User: The target is bacterial NADH-quinone oxidoreductase subunit C.

Target sequence: MPQLSAEELRTRMRRDLPGAVLEAAPLQIVPPAHGSKGPFVTPDVLVEPTRLLDAALYLRDQVGYTYLSDIAVVDYLTDNLLEVVYRFYHLDGGPSLALKVRLSRENPELPSLTPHWPGANFHEREAYDLYGVVFTGHPFLRRIYMWDEFEGFPMRKDFPKQGDKYIGAEE

Starting nanobody, numbered sequentially along the chain: QLQLVESGGGLVQAGGSMRLSCAASRNTDRIVMGWHRQAPGKQRELVAKIFYNVTYYADSVKGRFTISRDNTKNTVYLQMNSLKVEDTAVYYCAAHDPRIEITYWGQGTQVTVSS

Computed backbone of the complex, before any changes:
Amino acid sequence: MPQLSAEELRTRMRRDLPGAVLEAAPLQIVPPAHGSKGPFVTPDVLVEPTRLLDAALYLRDQVGYTYLSDIAVVDYLTDNLLEVVYRFYHLDGGPSLALKVRLSRENPELPSLTPHWPGANFHEREAYDLYGVVFTGHPFLRRIYMWDEFEGFPMRKDFPKQGDKYIGAEE
Amino acid sequence: QLQLVESGGGLVQAGGSMRLSCAASRNTDRIVMGWHRQAPGKQRELVAKIFYNVTYYADSVKGRFTISRDNTKNTVYLQMNSLKVEDTAVYYCAAHDPRIEITYWGQGTQVTVSS
Repeated sequence: MPQLSAEELRTRMRRDLPGAVLEAAPLQIVPPAHGSKGPFVTPDVLVEPTRLLDAALYLRDQVGYTYLSDIAVVDYLTDNLLEVVYRFYHLDGGPSLALKVRLSRENPELPSLTPHWPGANFHEREAYDLYGVVFTGHPFLRRIYMWDEFEGFPMRKDFPKQGDKYIGAEE
Repeated sequence: QLQLVESGGGLVQAGGSMRLSCAASRNTDRIVMGWHRQAPGKQRELVAKIFYNVTYYADSVKGRFTISRDNTKNTVYLQMNSLKVEDTAVYYCAAHDPRIEITYWGQGTQVTVSS
């Protein structure tokens, strides 16, 4: 199956998954650490959080993006958002696709992909443990770095550092 | 393979202080670093662990021990203050990688607290 340009892919997905694909609002851009090509950006698709599973299955079953390599979380603290980025690779190789969802930092929830991609298991647990994203339907969503009674999410930008003092915070 | 080398152990009088060091052979990003100890005739027990800026301490050492790290040297420290005879043990550095569920151990360093 030939790979589509990002715009061709979004157009096809809007047709086949009505209401799933969102228009990206500008956010503070986090430069990709790897795989970038000069002035070009990695192909991406932003989807409604409740449609994540539908979009991921469409990409796998209809378009050929069968391999989920990682799940990353970006904390856009000033926008009060967490962005979850699913990196998929096409079965024929080539550049990756970033499937993205944006969540409120207050109650970030997504459907788990683990029932359909067993390799997502630890990635979802890591995102839960460190950022607080809840993956509904995950078979065993439990912390892996922190202990169960630990309060807070240590990779969030507003998590207190050792020795830090909050100005204007409660005592 | 991740290798850990402890140093800093020895003999100290009760009430004294000692600092243990653990040098890792490579970057410990996404690795939970920690210290365990094993007293004679007892099971190995967790003393402290650190992940990024988050620390955990066993109840028996809270307020007396401090774990810290220097990322530029891939080194983790255990500062032990107000030492008690009960703290006598072999102290082991541990590096736990939850993604592959493997724990790497150092060789251990003896800490002996005399009354």

Reply: Every structure and binding outcome here comes from computation rather than experiment.

User: Is the variant with leucine in place of the binder's Thr55 and glutamate in place of Pro98 going to bind worse?

Reply: Yes, it is predicted to bind worse. Pro98 in CDR3 rests against target Ile144 and Tyr145, while Thr55 in CDR2 only grazes target Trp147. The variant has no reliable pose. A charge may suit that nonpolar patch poorly, but either mutation could be responsible.

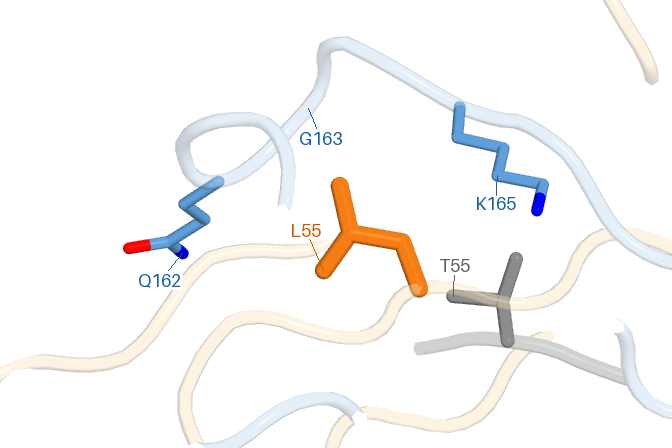
Leucine (orange) in place of Thr55 (gray), with target Gln162, Gly163 and Lys165 (blue). Throughout, dashed lines are the polar contacts of just the one model drawn; only those that persist from model to model count as bonds in the text.

User: Should I prioritize glutamate in place of Tyr56?

Reply: No, predicted binding falls. Tyr56 in CDR2 lies against target Trp147, and with glutamate the binder cannot be placed confidently. A short, negative side chain seems a poor partner for this area.

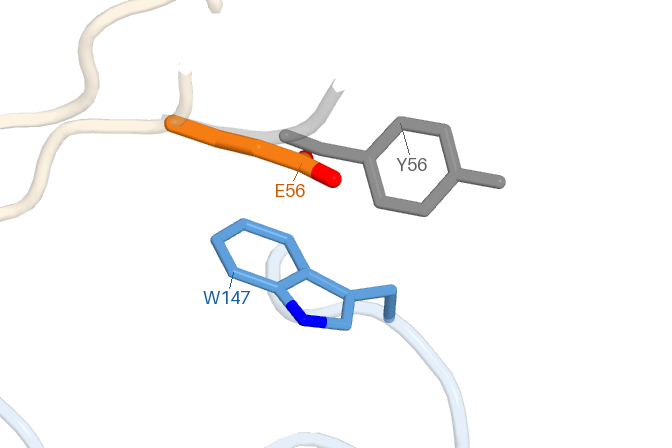
Glutamate in place of Tyr56, with target Trp147.

User: What is your verdict on tyrosine in place of Arg30 with leucine in place of Glu101?

Reply: A predicted hindrance. Arg30 in CDR1 forms a salt bridge with target Glu126 and contacts target Tyr145; Glu101 in CDR3 just brushes target Phe122. The new contacts are uncertain, though tyrosine cannot supply the bridge's positive charge.

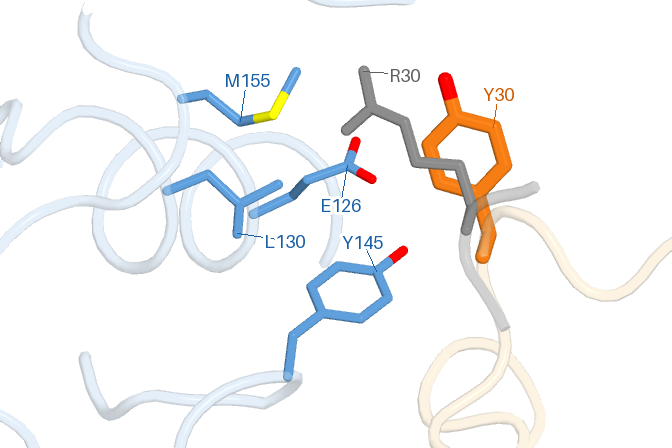
Tyrosine in place of Arg30, with target Glu126 and Tyr145.

User: What does glutamine in place of Arg30 do to the strength of the complex?

Reply: It is predicted to weaken it, and no dependable pose emerges. Glutamine is polar but neutral, so this single mutation suggests that arginine's charge pairing with target Glu126 matters.

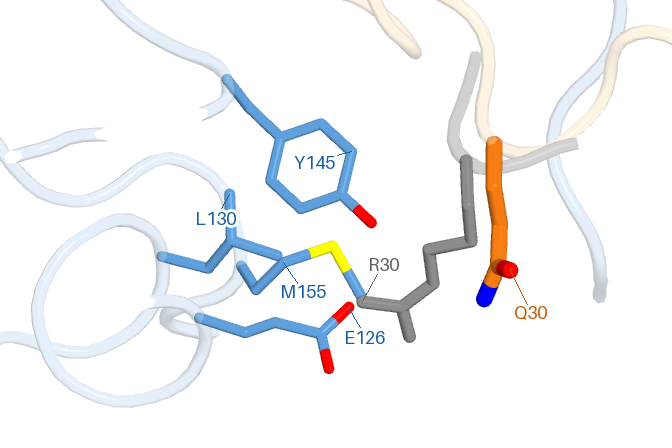
Glutamine in place of Arg30, with target Glu126 and Tyr145.

User: Will methionine in place of Phe51 with valine in place of Arg99 bind worse?

Reply: Yes, worse in the prediction. Phe51 in CDR2 nestles against target Leu130, Tyr145 and Met146, whereas Arg99 in CDR3 skims target Phe122 and Tyr145. Losing the ring is a plausible cause, but the variant's placement is uncertain and neither mutation is isolated.

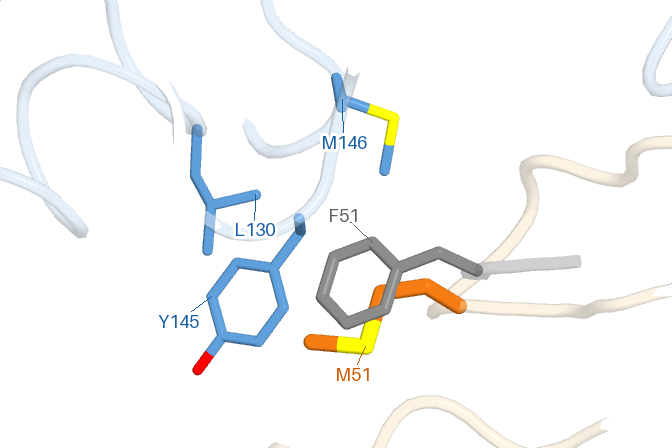
Methionine in place of Phe51, with target Leu130, Tyr145 and Met146.

User: Should I prioritize leucine in place of Phe51 with phenylalanine in place of Thr55?

Reply: No, expected binding falls, again without a trustworthy pose. Both Phe51 replacements are hydrophobic, hinting that the target prefers a flat aromatic ring there, although added bulk at binder position 55 could also hurt.

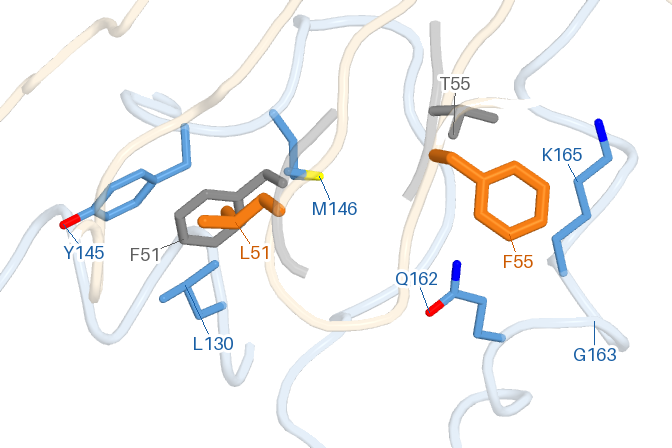
Leucine in place of Phe51 and phenylalanine in place of Thr55, with target Leu130, Tyr145, Met146 and Gln162.

User: Are tyrosine in place of Val32 and phenylalanine in place of Val54 together a help, a hindrance or neither?

Reply: A hindrance, as modelled. Val32 in CDR1 touches target Tyr145, and Val54 in CDR2 sits among target loop residues Met146, Trp147, Phe150, Pro154 and Phe159. Both mutations add bulk, but without a reliable pose the contacts cannot show which is responsible.

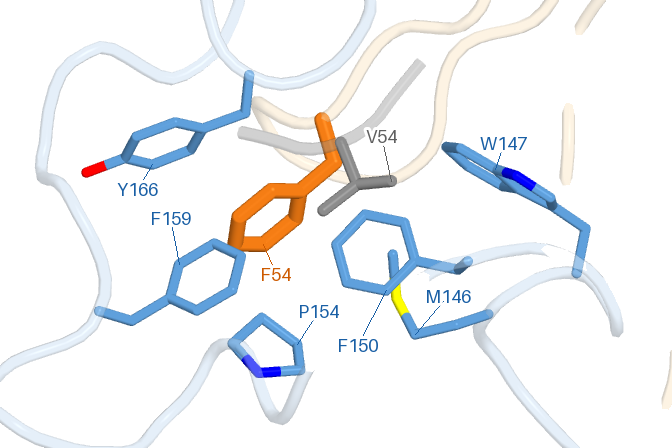
Phenylalanine in place of Val54, with target Met146, Trp147, Phe150, Pro154 and Phe159.

User: What does lysine in place of Tyr56 do to the complex?

Reply: It is predicted to strengthen it, so this variant replaces the starting design as the template. Like tyrosine, lysine lies against target Trp147. The binder shifts, and its Val32 loses contact with target Tyr145. Since glutamate fares worse here, positive charge probably suits the tryptophan ring and the target's nearby Glu149.

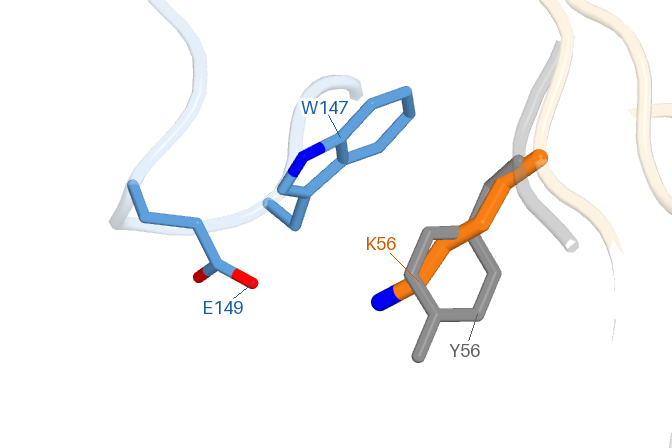
Lysine in place of Tyr56, with target Trp147 and Glu149.

User: Will phenylalanine in place of Tyr52 with proline in place of Glu101 bind worse?

Reply: Yes, computed binding is worse. Position 52 in CDR2 keeps its contact with target Met155, while proline loses glutamate's light touch on target Phe122, and the pose moves. The missing hydroxyl or a constrained CDR3 backbone might contribute; the contacts do not settle it.

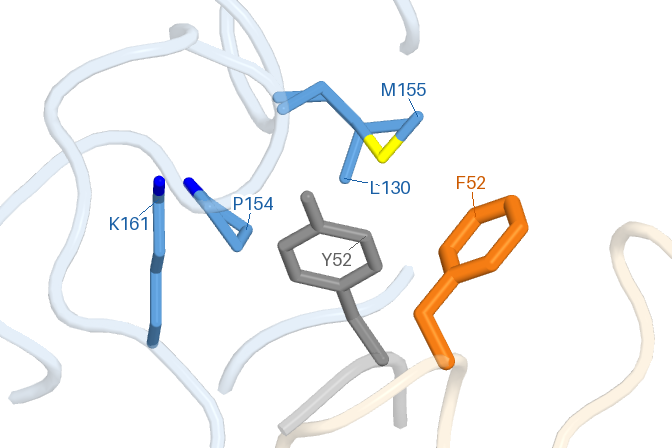
Phenylalanine in place of Tyr52, with target Leu130, Pro154 and Met155.

User: Should I prioritize glycine in place of Val54 with tyrosine in place of Arg99?

Reply: No, predicted binding falls sharply, with no credible pose. Glycine removes the side chain that fills the hydrophobic cluster around target Phe150 and Phe159. That looks costlier than altering Arg99's slight contacts, though this pair alone cannot prove it.

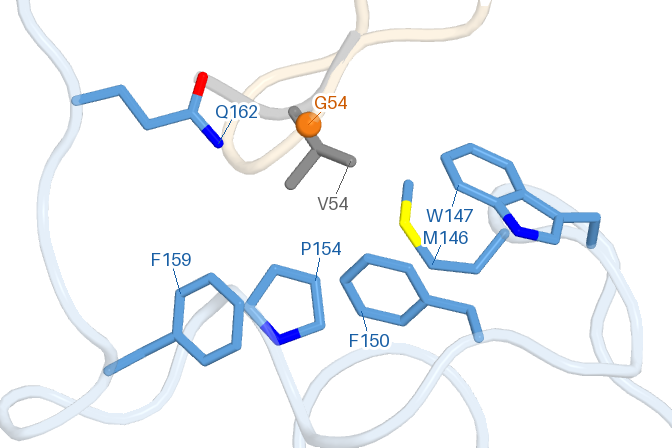
Glycine in place of Val54, laid onto the template's pose, with target Met146, Phe150 and Phe159.

User: What is your verdict on tyrosine in place of Arg99 alone?

Reply: Neither help nor hindrance in the prediction, so the template keeps arginine. Where arginine skims target Phe122 and Tyr145, tyrosine settles against Phe122 in a shifted pose, to no clear benefit. This points to glycine as the main cause of the previous loss.

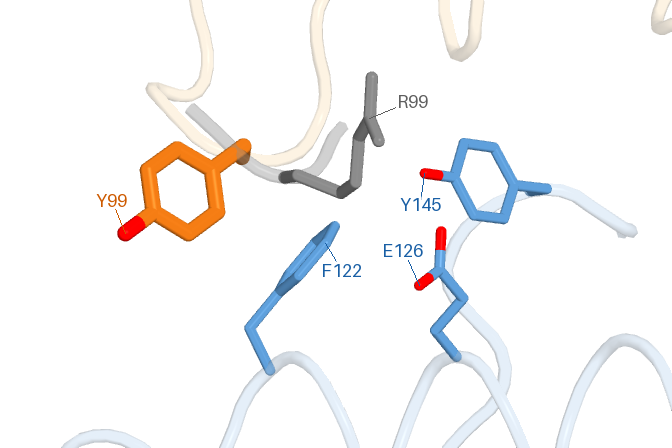
Tyrosine in place of Arg99, with target Phe122, Glu126 and Tyr145.

User: What do leucine in place of Val54 and alanine in place of Thr55 do to the complex?

Reply: They strengthen the modelled complex, and both join the template. Leucine keeps valine's contacts with target Met146, Phe150, Pro154 and Phe159, trading Trp147 for Asp164. Alanine, like threonine, stays peripheral, grazing target Trp147, Tyr166 and Ile167. The binder shifts, and its Val32 regains target Tyr145. Fuller hydrophobic packing is a likely reason, but the mutations share the credit.

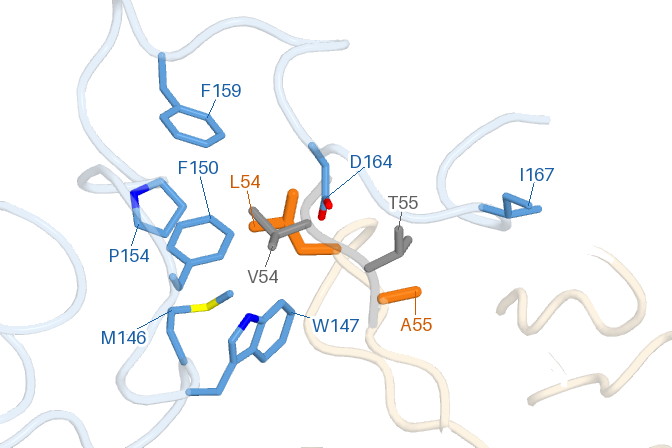
Leucine in place of Val54 and alanine in place of Thr55, with target Phe150, Phe159, Asp164 and Ile167.

User: Is the variant with phenylalanine in place of Pro98 going to bind worse?

Reply: Yes, it is predicted to bind far worse. Both residues meet target Ile144 and Tyr145, so the contacts alone do not explain the drop. The pose changes, and proline's compact, rigid ring may be needed to shape CDR3, which would also fit the earlier glutamate variant.

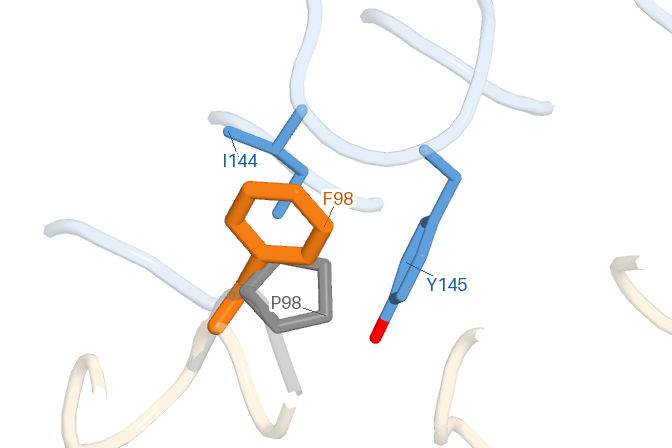
Phenylalanine in place of Pro98, with target Ile144 and Tyr145.

User: Should I prioritize leucine in place of Tyr52 with phenylalanine in place of Leu54?

Reply: Yes, predicted binding rises, and the template takes both. Leu52 retains target Met155 and adds Pro154. Phe54 holds target Met146, Phe150, Pro154 and Phe159 while letting go of Asp164. Either may improve the nonpolar fit. The earlier loss with Phe54 may therefore reflect its partner mutation, tyrosine at 32, or the different template.

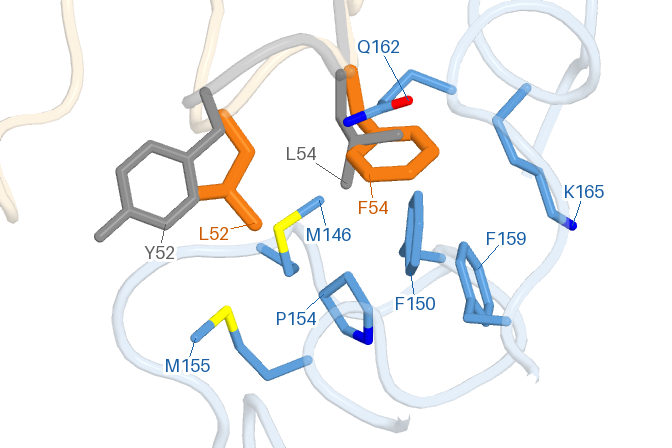
Leucine in place of Tyr52 and phenylalanine in place of Leu54, with target Phe150, Pro154, Met155 and Phe159.

User: Is leucine in place of Val32 a help, a hindrance or neither?

Reply: A computed hindrance. Valine sits against target Tyr145, whereas leucine hardly reaches it. The binder moves, and its Leu52 loses target Pro154. Extra bulk here seems to disturb the seating, consistent with the tyrosine variant.

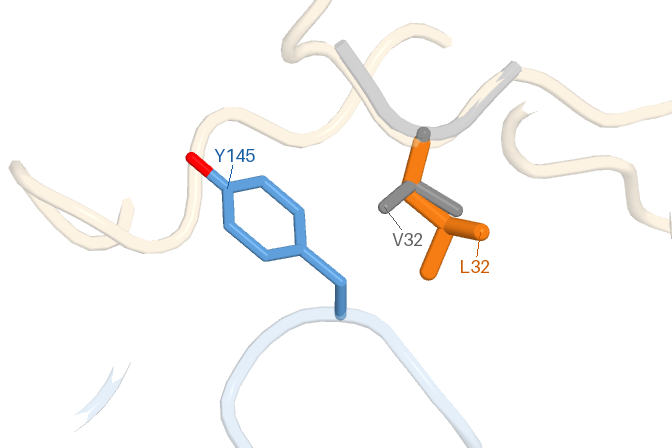
Leucine in place of Val32, with target Tyr145.

User: What does phenylalanine in place of Lys56 do to the complex?

Reply: It is expected to weaken it. In this template, lysine both lies against target Trp147 and forms a salt bridge with target Glu149. Phenylalanine keeps only the tryptophan contact, and binder Glu101 comes away from target Phe122. Together with the tyrosine and glutamate results, this suggests a preference for positive charge.

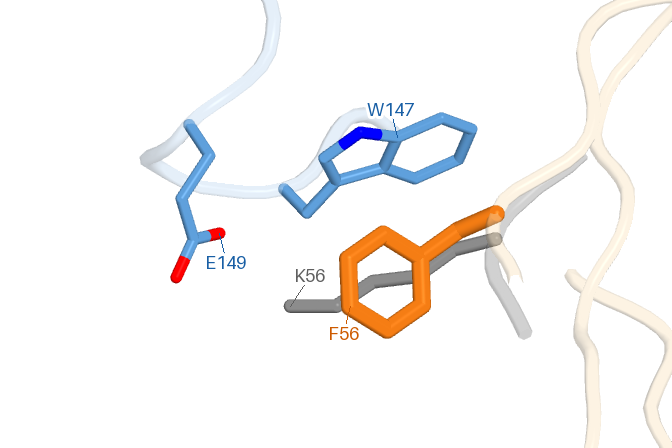
Phenylalanine in place of Lys56, with target Trp147 and Glu149.

User: Which design ranks best overall?

Reply: The template carrying Leu52, Phe54, Ala55 and Lys56, all in CDR2. It is predicted to bind far better than the start, with a confidently modelled interface.

Its sequence: QLQLVESGGGLVQAGGSMRLSCAASRNTDRIVMGWHRQAPGKQRELVAKIFLNFAKYADSVKGRFTISRDNTKNTVYLQMNSLKVEDTAVYYCAAHDPRIEITYWGQGTQVTVSS

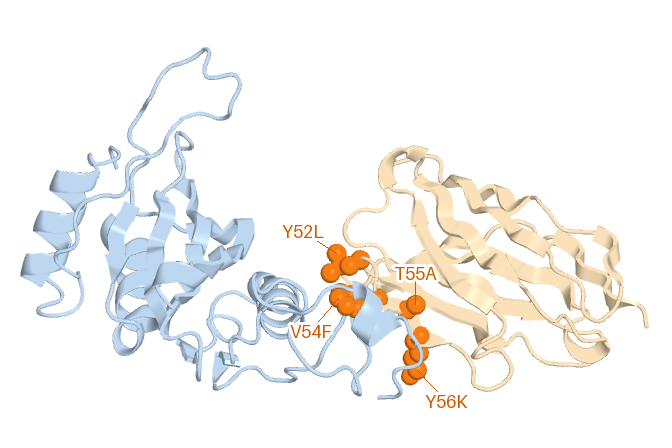
The final complex, with the target pale blue, the binder pale orange and side chains that differ from the start as orange spheres.

User: What does this target want from a binder?

Reply: The predictions favor hydrophobic packing on the target's loops, supported by two salt bridges. Binder position 54 suits a large nonpolar side chain against target Met146, Phe150, Pro154 and Phe159, accompanied by leucine at 52 and alanine at 55. An aromatic ring at 51 appears preferred against target Leu130, Tyr145 and Met146. All of these preferences rest on paired mutations.

Single mutations support positive side chains at binder positions 30 and 56, facing target Glu126 and Glu149, and compact Val32 and Pro98 beside target Tyr145. Binder position 99 accepts arginine or tyrosine about equally.

The predictions disfavor removing either positive charge, enlarging position 32, stripping position 54 to glycine or replacing Pro98.